# Reading a minibinder interface, swap by swap

The target is a DUF4258 domain-containing protein from Propionibacteriaceae, and the starting design is a helical minibinder of 93 residues. Every structure and binding change here comes from a computer model's assessment of predicted interfaces, with nothing measured.

Target: MKLKLTQAARKHRIGAARIAHVVSTSQPTVGVRPSGEPEYYWIGGDDRGLELEIVGVLVQTDGEPTMLIIHAMPTALRRK

Starting binder: MSKLKLKKMSKKDKKEALNLAMSILSNPSMRELYEKGKLKLDKESEVVQQFVLGSYLSFKTYIKENGEPKSKKELYKEIAKIFKFHFELFEKQ

Modelled complex:
């Protein structure tokens, strides 16, 4: 499965390798976009044990599925 | 705080997820019942419920863009693609 990051996903400067680690080692939960398409949510540790929250959507690129990462940040910044 | 992660998919969960999602996606009447919330999945493990939800939403998106598959061959081909993707998401090690 191919991963791509949007500019929005880079806001907190979480590198693609850390994101890939979470996605590859954690199960997502499924949400629904306003358009009705699935969104995939991960909360999990990166390769150094730092917990991240990540949101991705499935897109098709020339018939190949790509997980487009639209949000990634440390869970510690989501204090509420 | 929520650190909840879905349990890793056991062989039992994988088989149940596959069978249940296949039953729903391959049958328009079952898709309708699932969409309306009339199929009781609350006794299935959370990972199975999430697999079914993701698979259903992906298939619904496919139908919205492409219409209903015209044959069983095309139906099962698309379902297989959806299942391959979702197994990659949910079978983590």
């Amino acid at each position: 499965m191919k991963l791509k990051l949007t500019q929005a996903a880079r806001k907190h400067r979480i590198g693609a390798a850390r994101i890939a680690h979470v996605v590859s080692t954690s199960q997502p939960t499924v949400g629904v976009r306003p358009s009705g398409e699935p969104e995939y949510y991960w909360i999990g540790g990166d390769d150094r044990g730092l917990e991240l929250e990540i949101v991705g959507v499935l897109v098709q690129t020339d018939g190949e599925p790509t997980m487009l990462i639209i949000h990634a940040m440390p869970t510690a910044l989501r204090r509420k | 705080m929520s650190k909840l992660k879905l349990k890793k998919m056991s062989k039992k969960d994988k088989k149940e997820a596959l069978n249940l999602a296949m039953s729903i996606l391959s049958n328009p009447s079952m898709r309708e019942l699932y969409e309306k919330g009339k199929l009781k999945l609350d006794k299935e493990s959370e990972v199975v419920q999430q697999f079914v939800l993701g698979s259903y939403l992906s298939f619904k998106t496919y139908i919205k863009e492409n219409g209903e598959p015209k044959s069983k061959k095309e139906l099962y081909k698309e379902i297989a693609k959806i299942f391959k993707f979702h197994f990659e998401l949910f079978e983590k090690q």

The binder lays its third and fourth helices against the target's strands and neighboring loops. On helix 3, Gln50 and Leu53 meet target Val30, Leu57 rests on target Val32 and Pro38, and Ser58 hydrogen-bonds to target Tyr40. On helix 4, Phe85, His86 and Leu89 gather around the same tyrosine. Phe90 and Lys92 reach the target's stretch from Val23 to Pro28.

Each variant is built on the incumbent, the best design so far, and compared with it. Swaps always refer to the binder.

## 1. L6I+S58L+F85L

This mutant is expected to bind about as well as the incumbent. Ile6, in a loop, picks up target Thr25, and Leu58 trades serine's hydrogen bond to target Tyr40 for packing on Pro38. Phe85 lies against target Met1, Tyr40, Leu58, Pro65 and Met67, of which the smaller leucine keeps only Pro65. Gains may offset losses, and the starting design stays.

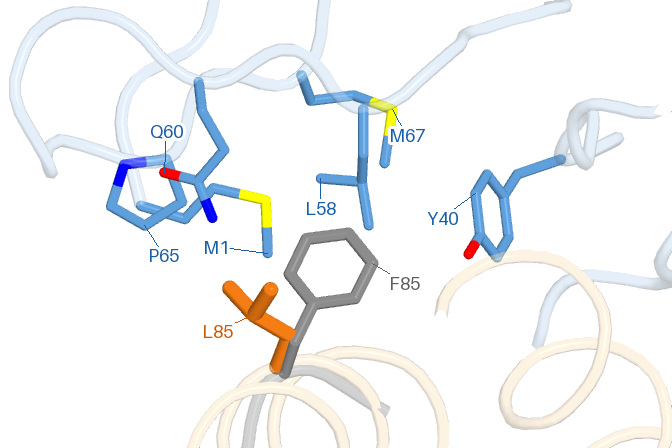
F85L beside target Tyr40, Pro65 and Met67, with the old side chain gray, the new one orange and target residues blue. Only one of the repeated predictions is pictured each time, with dashes for its possible hydrogen bonds; the text counts only contacts that most of the models share.

## 2. F85Y

This variant's predicted affinity is far lower than the incumbent's. The model cannot place it on the target with confidence. Tyrosine adds only a hydroxyl, but the mostly nonpolar patch around Phe85 may lack room or a partner for it.

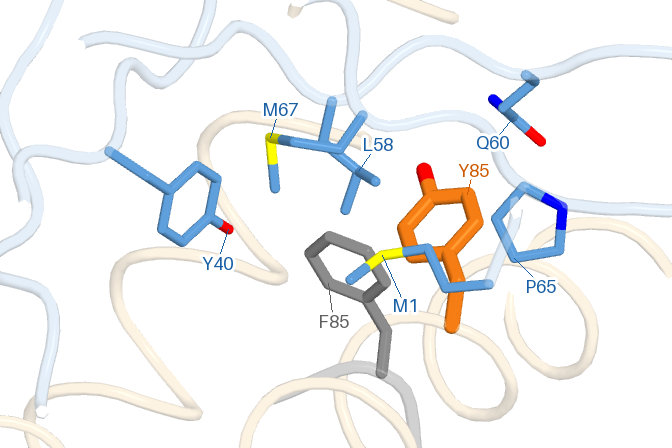
F85Y with target Met1, Tyr40, Leu58, Pro65 and Met67.

## 3. L18E

L18E is likely an improvement. Neither leucine nor glutamate at this helix 1 position makes lasting contact with the target, so the interface offers no explanation. Glutamate carries forward in the new incumbent.

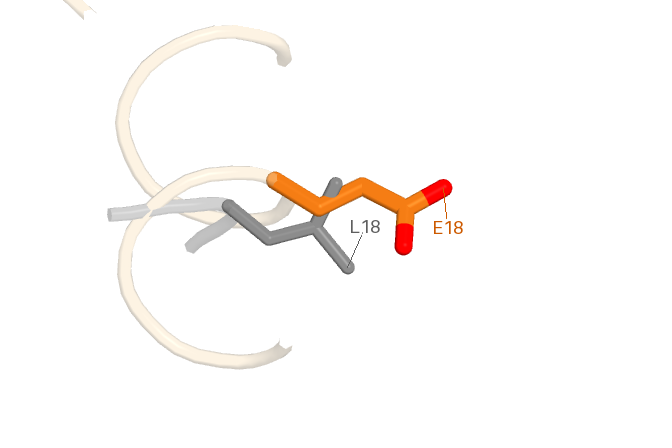
L18E, with no target residue near enough to draw.

## 4. K7P+F85W+F90Y

The predicted affinity of this variant comes out far behind, with no reliable bound arrangement. In the incumbent, the backbones of Lys7 and Phe90 hydrogen-bond to target Gln27. Proline restricts the backbone and lacks an amide hydrogen, tryptophan adds bulk at 85, and tyrosine adds a hydroxyl near target Pro28. Any of them could be responsible.

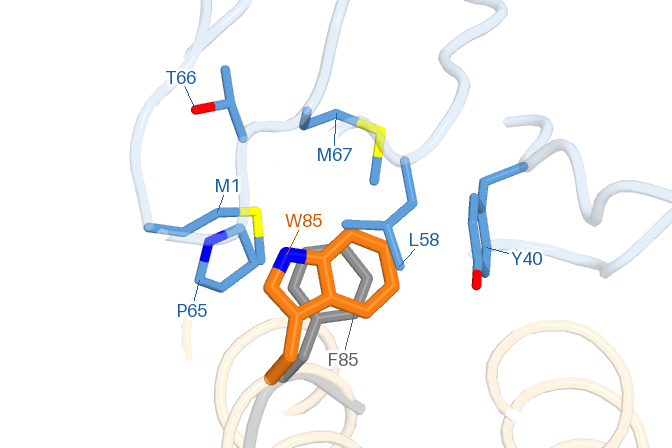
F85W laid onto the earlier design's pose, with target Tyr40, Leu58, Pro65 and Met67.

## 5. E78Q

The E78Q mutant is expected to bind more avidly than the incumbent. Glu78, on helix 4, has no steady partner, whereas glutamine packs against target Gly63 and hydrogen-bonds to its backbone. A neutral amide can donate a hydrogen bond, and it plausibly sits more comfortably near the target's acidic Asp62 and Glu64.

Other contacts appear with it. Binder Tyr62 settles on target Gly63, binder Lys81 forms a salt bridge with target Glu64, and the backbone of binder Ser58 bonds to target Gln60. This variant becomes the incumbent.

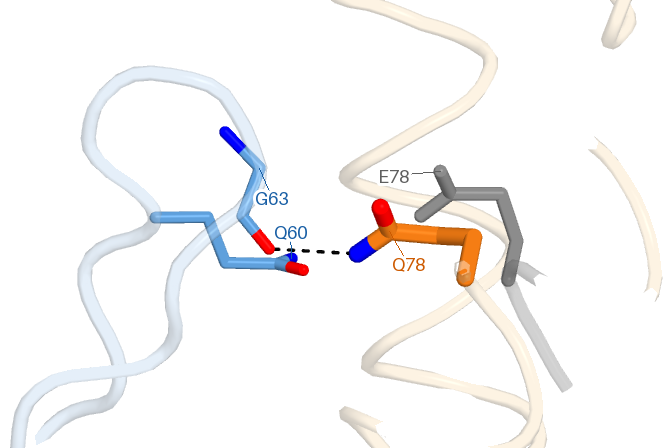
E78Q beside target Gln60 and Gly63.

## 6. Q78M

Computed affinity is lower with Q78M. Methionine is similar in size to glutamine but has no amide, and it loses hold of target Gly63. The new contacts from binder Ser58, Tyr62 and Lys81 go too, suggesting that glutamine's hydrogen bond helps seat this whole edge.

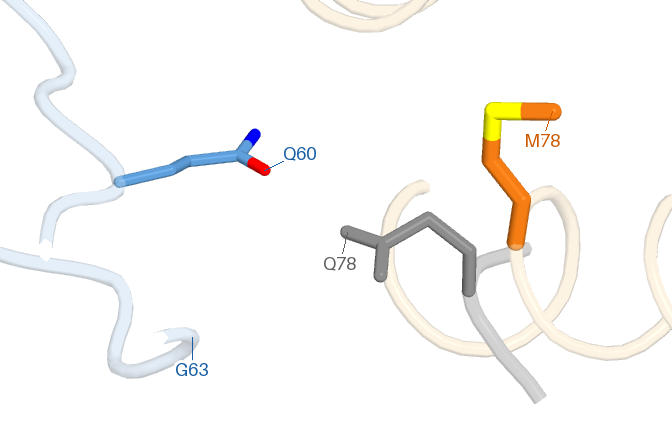
Q78M beside target Gln60 and Gly63.

## 7. M1L

M1L is likely a setback. The binder's first residue, previously without a steady contact, now touches target Tyr41. Meanwhile, binder Ser58 switches from target Gln60 back to Tyr40, and the Tyr62 packing and Gln78 hydrogen bond at target Gly63 vanish. The new contact may come at the price of a shifted fit.

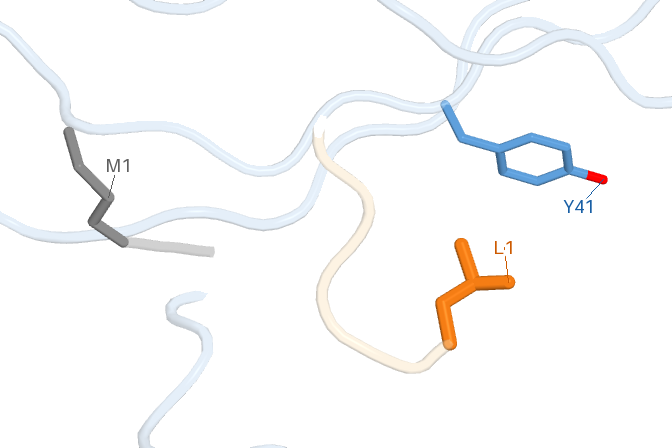
M1L near target Tyr41, with the old binder laid onto the new pose.

## 8. L57N

Set against the incumbent, L57N comes out far behind in modelled affinity. Leu57 covers target Val32 and Pro38, and with asparagine no convincing complex emerges. A short polar side chain is probably a poor cover for those hydrocarbon surfaces.

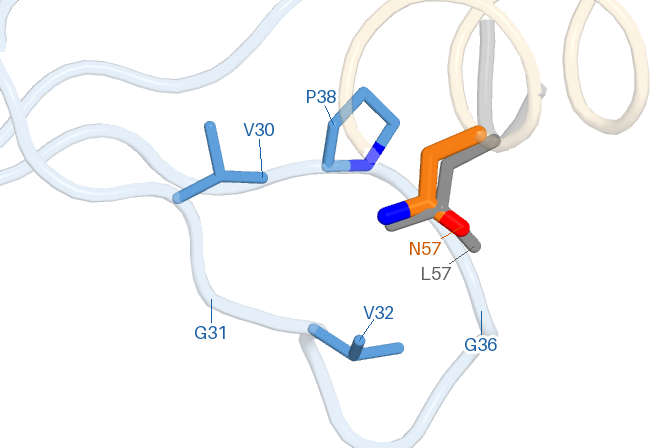
L57N laid onto the earlier design's pose, with target Val30, Val32 and Pro38.

## 9. E65V

This mutant is predicted to bind less avidly than the incumbent. Glu65, on helix 3, only grazes target Gln60, and valine makes no steady contact. Binder Ser58 again reverts to target Tyr40, while the Tyr62 packing and Gln78 hydrogen bond are lost. Valine is a poor helix former and might disturb this edge indirectly.

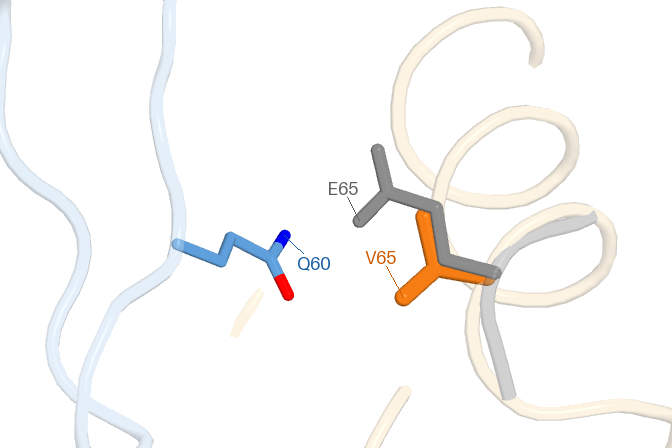
E65V near target Gln60.

## 10. E88D

Modelled affinity is about the same with E88D. Both acids at this helix 4 position pack on target Met1 and hydrogen-bond to its backbone, so the shorter one evidently still reaches. The incumbent keeps Glu88.

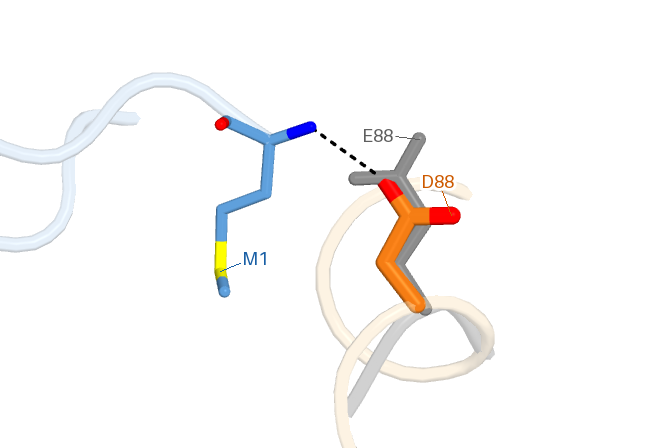
E88D beside target Met1.

## 11. L57K

L57K is likely a large setback. As with asparagine, the model finds no trustworthy placement. Lysine has a longer hydrocarbon stem, but it brings a charge to target Val32 and Pro38. Together, the two swaps suggest that this spot needs a nonpolar side chain.

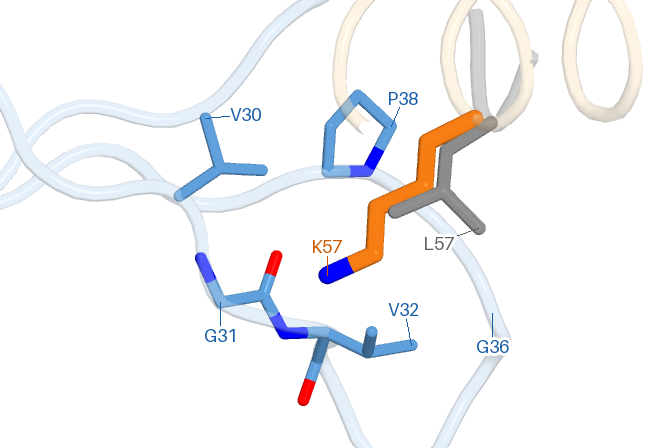
L57K laid onto the earlier design's pose, with target Val30, Val32 and Pro38.

## 12. K92Q

The computed affinity of K92Q comes out about even. Lys92, in the binder's tail, lies against target Ser24 and Thr25, and glutamine keeps both while adding Ser26. The positive charge looks dispensable, though the incumbent retains it.

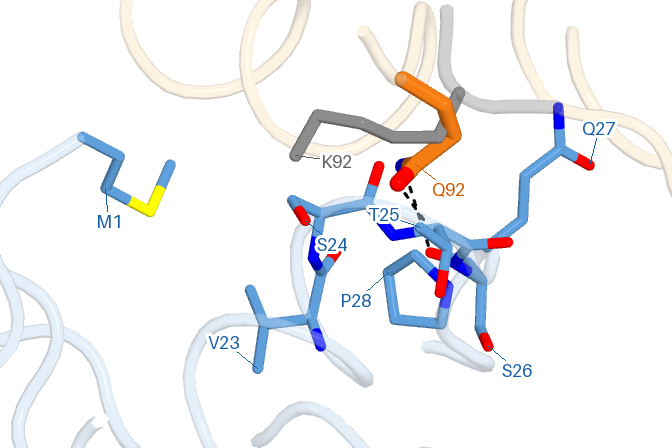
K92Q along target Ser24, Thr25 and Ser26.

## 13. L6Y+D42N+L53Y

This mutant is expected to bind more avidly than the incumbent. Tyr6 only brushes target Gln27, much as leucine does. Asn42 removes a charge from a loop position with no steady target contact, and Tyr53 takes over leucine's packing on target Val30. The contacts change too little to explain the gain or credit any single swap. All three carry forward.

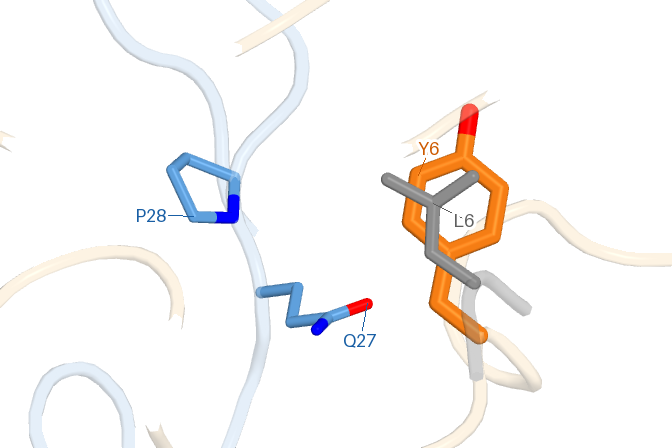
L6Y near target Gln27 and Pro28.

## 14. Y62L

The predicted affinity of Y62L falls below the incumbent's. Binder Tyr62 packs on target Gly63, while leucine meets Gln60 instead. Gln78 also loses its hold on that glycine, and Phe85 its contact with target Thr66. Glycine leaves the backbone exposed, which may suit a flat ring better than a branched side chain.

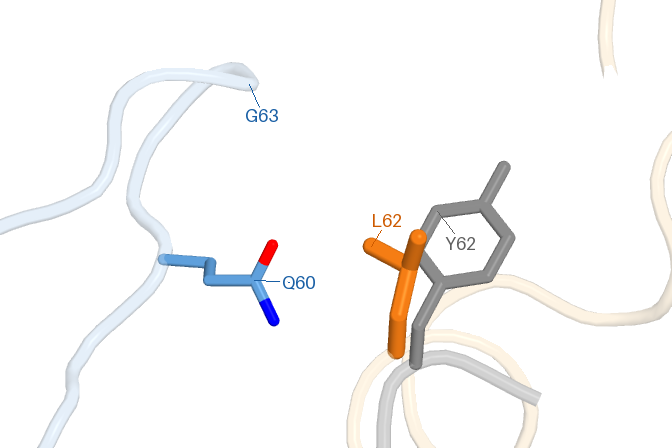
Y62L beside target Gln60 and Gly63.

## 15. K81L

K81L is likely a large step backward. Lys81 pairs with target Glu64 and packs on Pro65, and leucine does neither. The Ser58 and Gln78 hydrogen bonds and the Tyr62 packing also disappear. Lysine's combination of reach and charge seems to anchor this region.

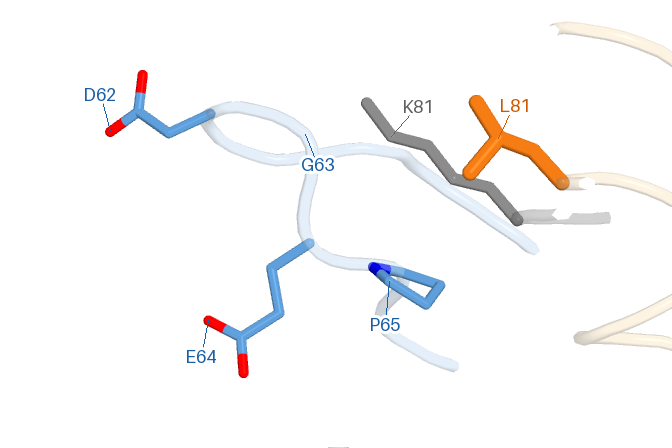
K81L beside target Asp62, Gly63, Glu64 and Pro65.

## 16. L4K+K7M+Q78M

This variant comes out behind in predicted affinity. Lys4 gives up leucine's faint contact with target Gly44, and Met7 loses the backbone hydrogen bond to target Gln27. Met78 again lets go of target Gly63, as does binder Tyr62. Q78M is unfavorable alone, so the role of the other swaps is unclear.

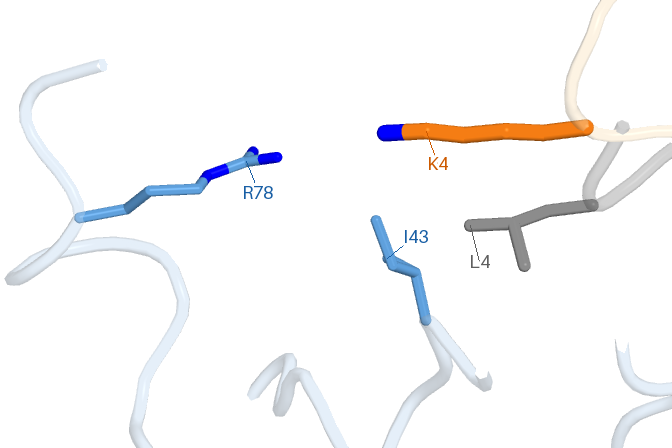
L4K with target Ile43 and Arg78, the old binder laid onto the new pose.

## 17. F90M

The F90M mutant is expected to bind far less avidly. Phe90 packs on target Pro28 and bonds to Gln27 through its backbone, while methionine merely skims Gln27. Binder Leu4 and Tyr6 form new backbone bonds to target Val30 and Pro28, but Lys7 loses its bond to Gln27 and Gln50 its hold on Val30. Aromatic rings pack well against proline, and losing this one may let the region rearrange.

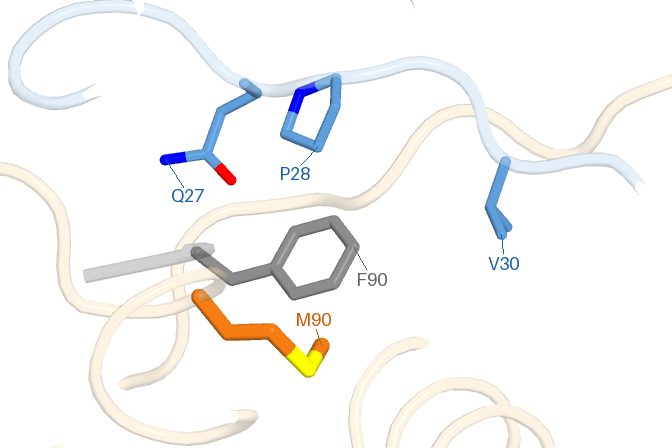
F90M with target Gln27, Pro28 and Val30.

## 18. K92Y

Computed affinity drops with K92Y. In this incumbent, Lys92 hydrogen-bonds to the backbone of target Val23 and runs along Ser24 through Gln27. Tyrosine keeps only Thr25. Since glutamine is tolerated, a slender, flexible polar side chain probably follows this surface better than a ring.

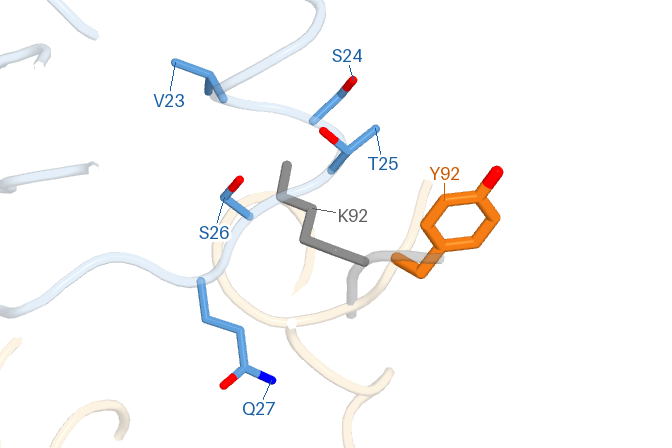
K92Y along target Val23 through Gln27.

## 19. L89Q

L89Q is likely a major setback. Leu89 nestles among target Met1, Pro28, Tyr40, Trp42 and Met67, and the glutamine variant yields no dependable complex. Burying an amide there would probably strip away its water without supplying replacement hydrogen bonds.

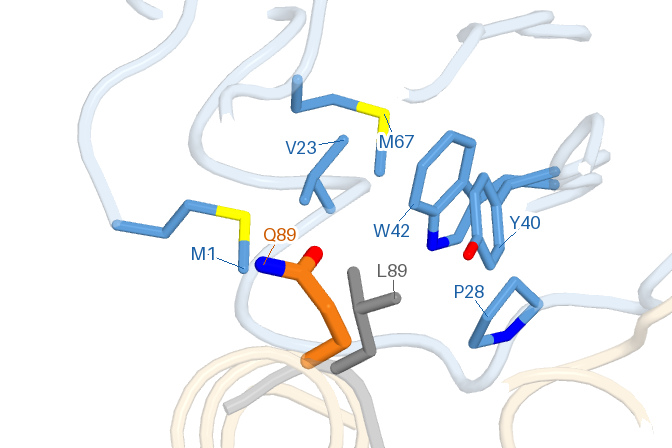
L89Q laid onto the earlier design's pose, with target Met1, Pro28, Tyr40, Trp42 and Met67.

## What this target wants

The best design overall is variant 13, which carries L6Y+L18E+D42N+L53Y+E78Q. It has a confidently modelled interface and is predicted to bind far better than the start.

Final binder: MSKLKYKKMSKKDKKEAENLAMSILSNPSMRELYEKGKLKLNKESEVVQQFVYGSYLSFKTYIKENGEPKSKKELYKQIAKIFKFHFELFEKQ

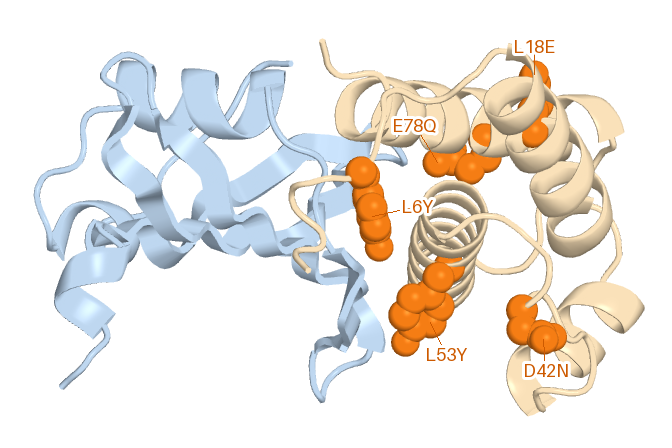
The final complex, with the target pale blue, the binder pale orange and side chains that differ from the start as orange spheres.

The predictions favor a nonpolar center. Binder Leu57 covers target Val32 and Pro38, Phe85 and Leu89 fill the patch around target Tyr40 and Met67, and Phe90 rests on target Pro28. Polar side chains at 57 or 89, methionine at 90 and tyrosine at 85 are all strongly disfavored. Leucine at 85 is tolerated, at least alongside other swaps.

At the target's edge around Gly63 and Glu64, the model prefers specific partners: an amide at binder position 78, an aromatic ring at 62 and lysine at 81. Methionine or leucine in their place weakens predicted binding, and neighboring contacts tend to go with them. Even swaps at the barely engaged binder positions 1 and 65 can unsettle this edge.

The rim allows more freedom, with either acid at 88 and lysine or glutamine at 92, though tyrosine there is best avoided. Glu18 and the Tyr6, Asn42 and Tyr53 combination are also favored, for reasons the contacts do not reveal.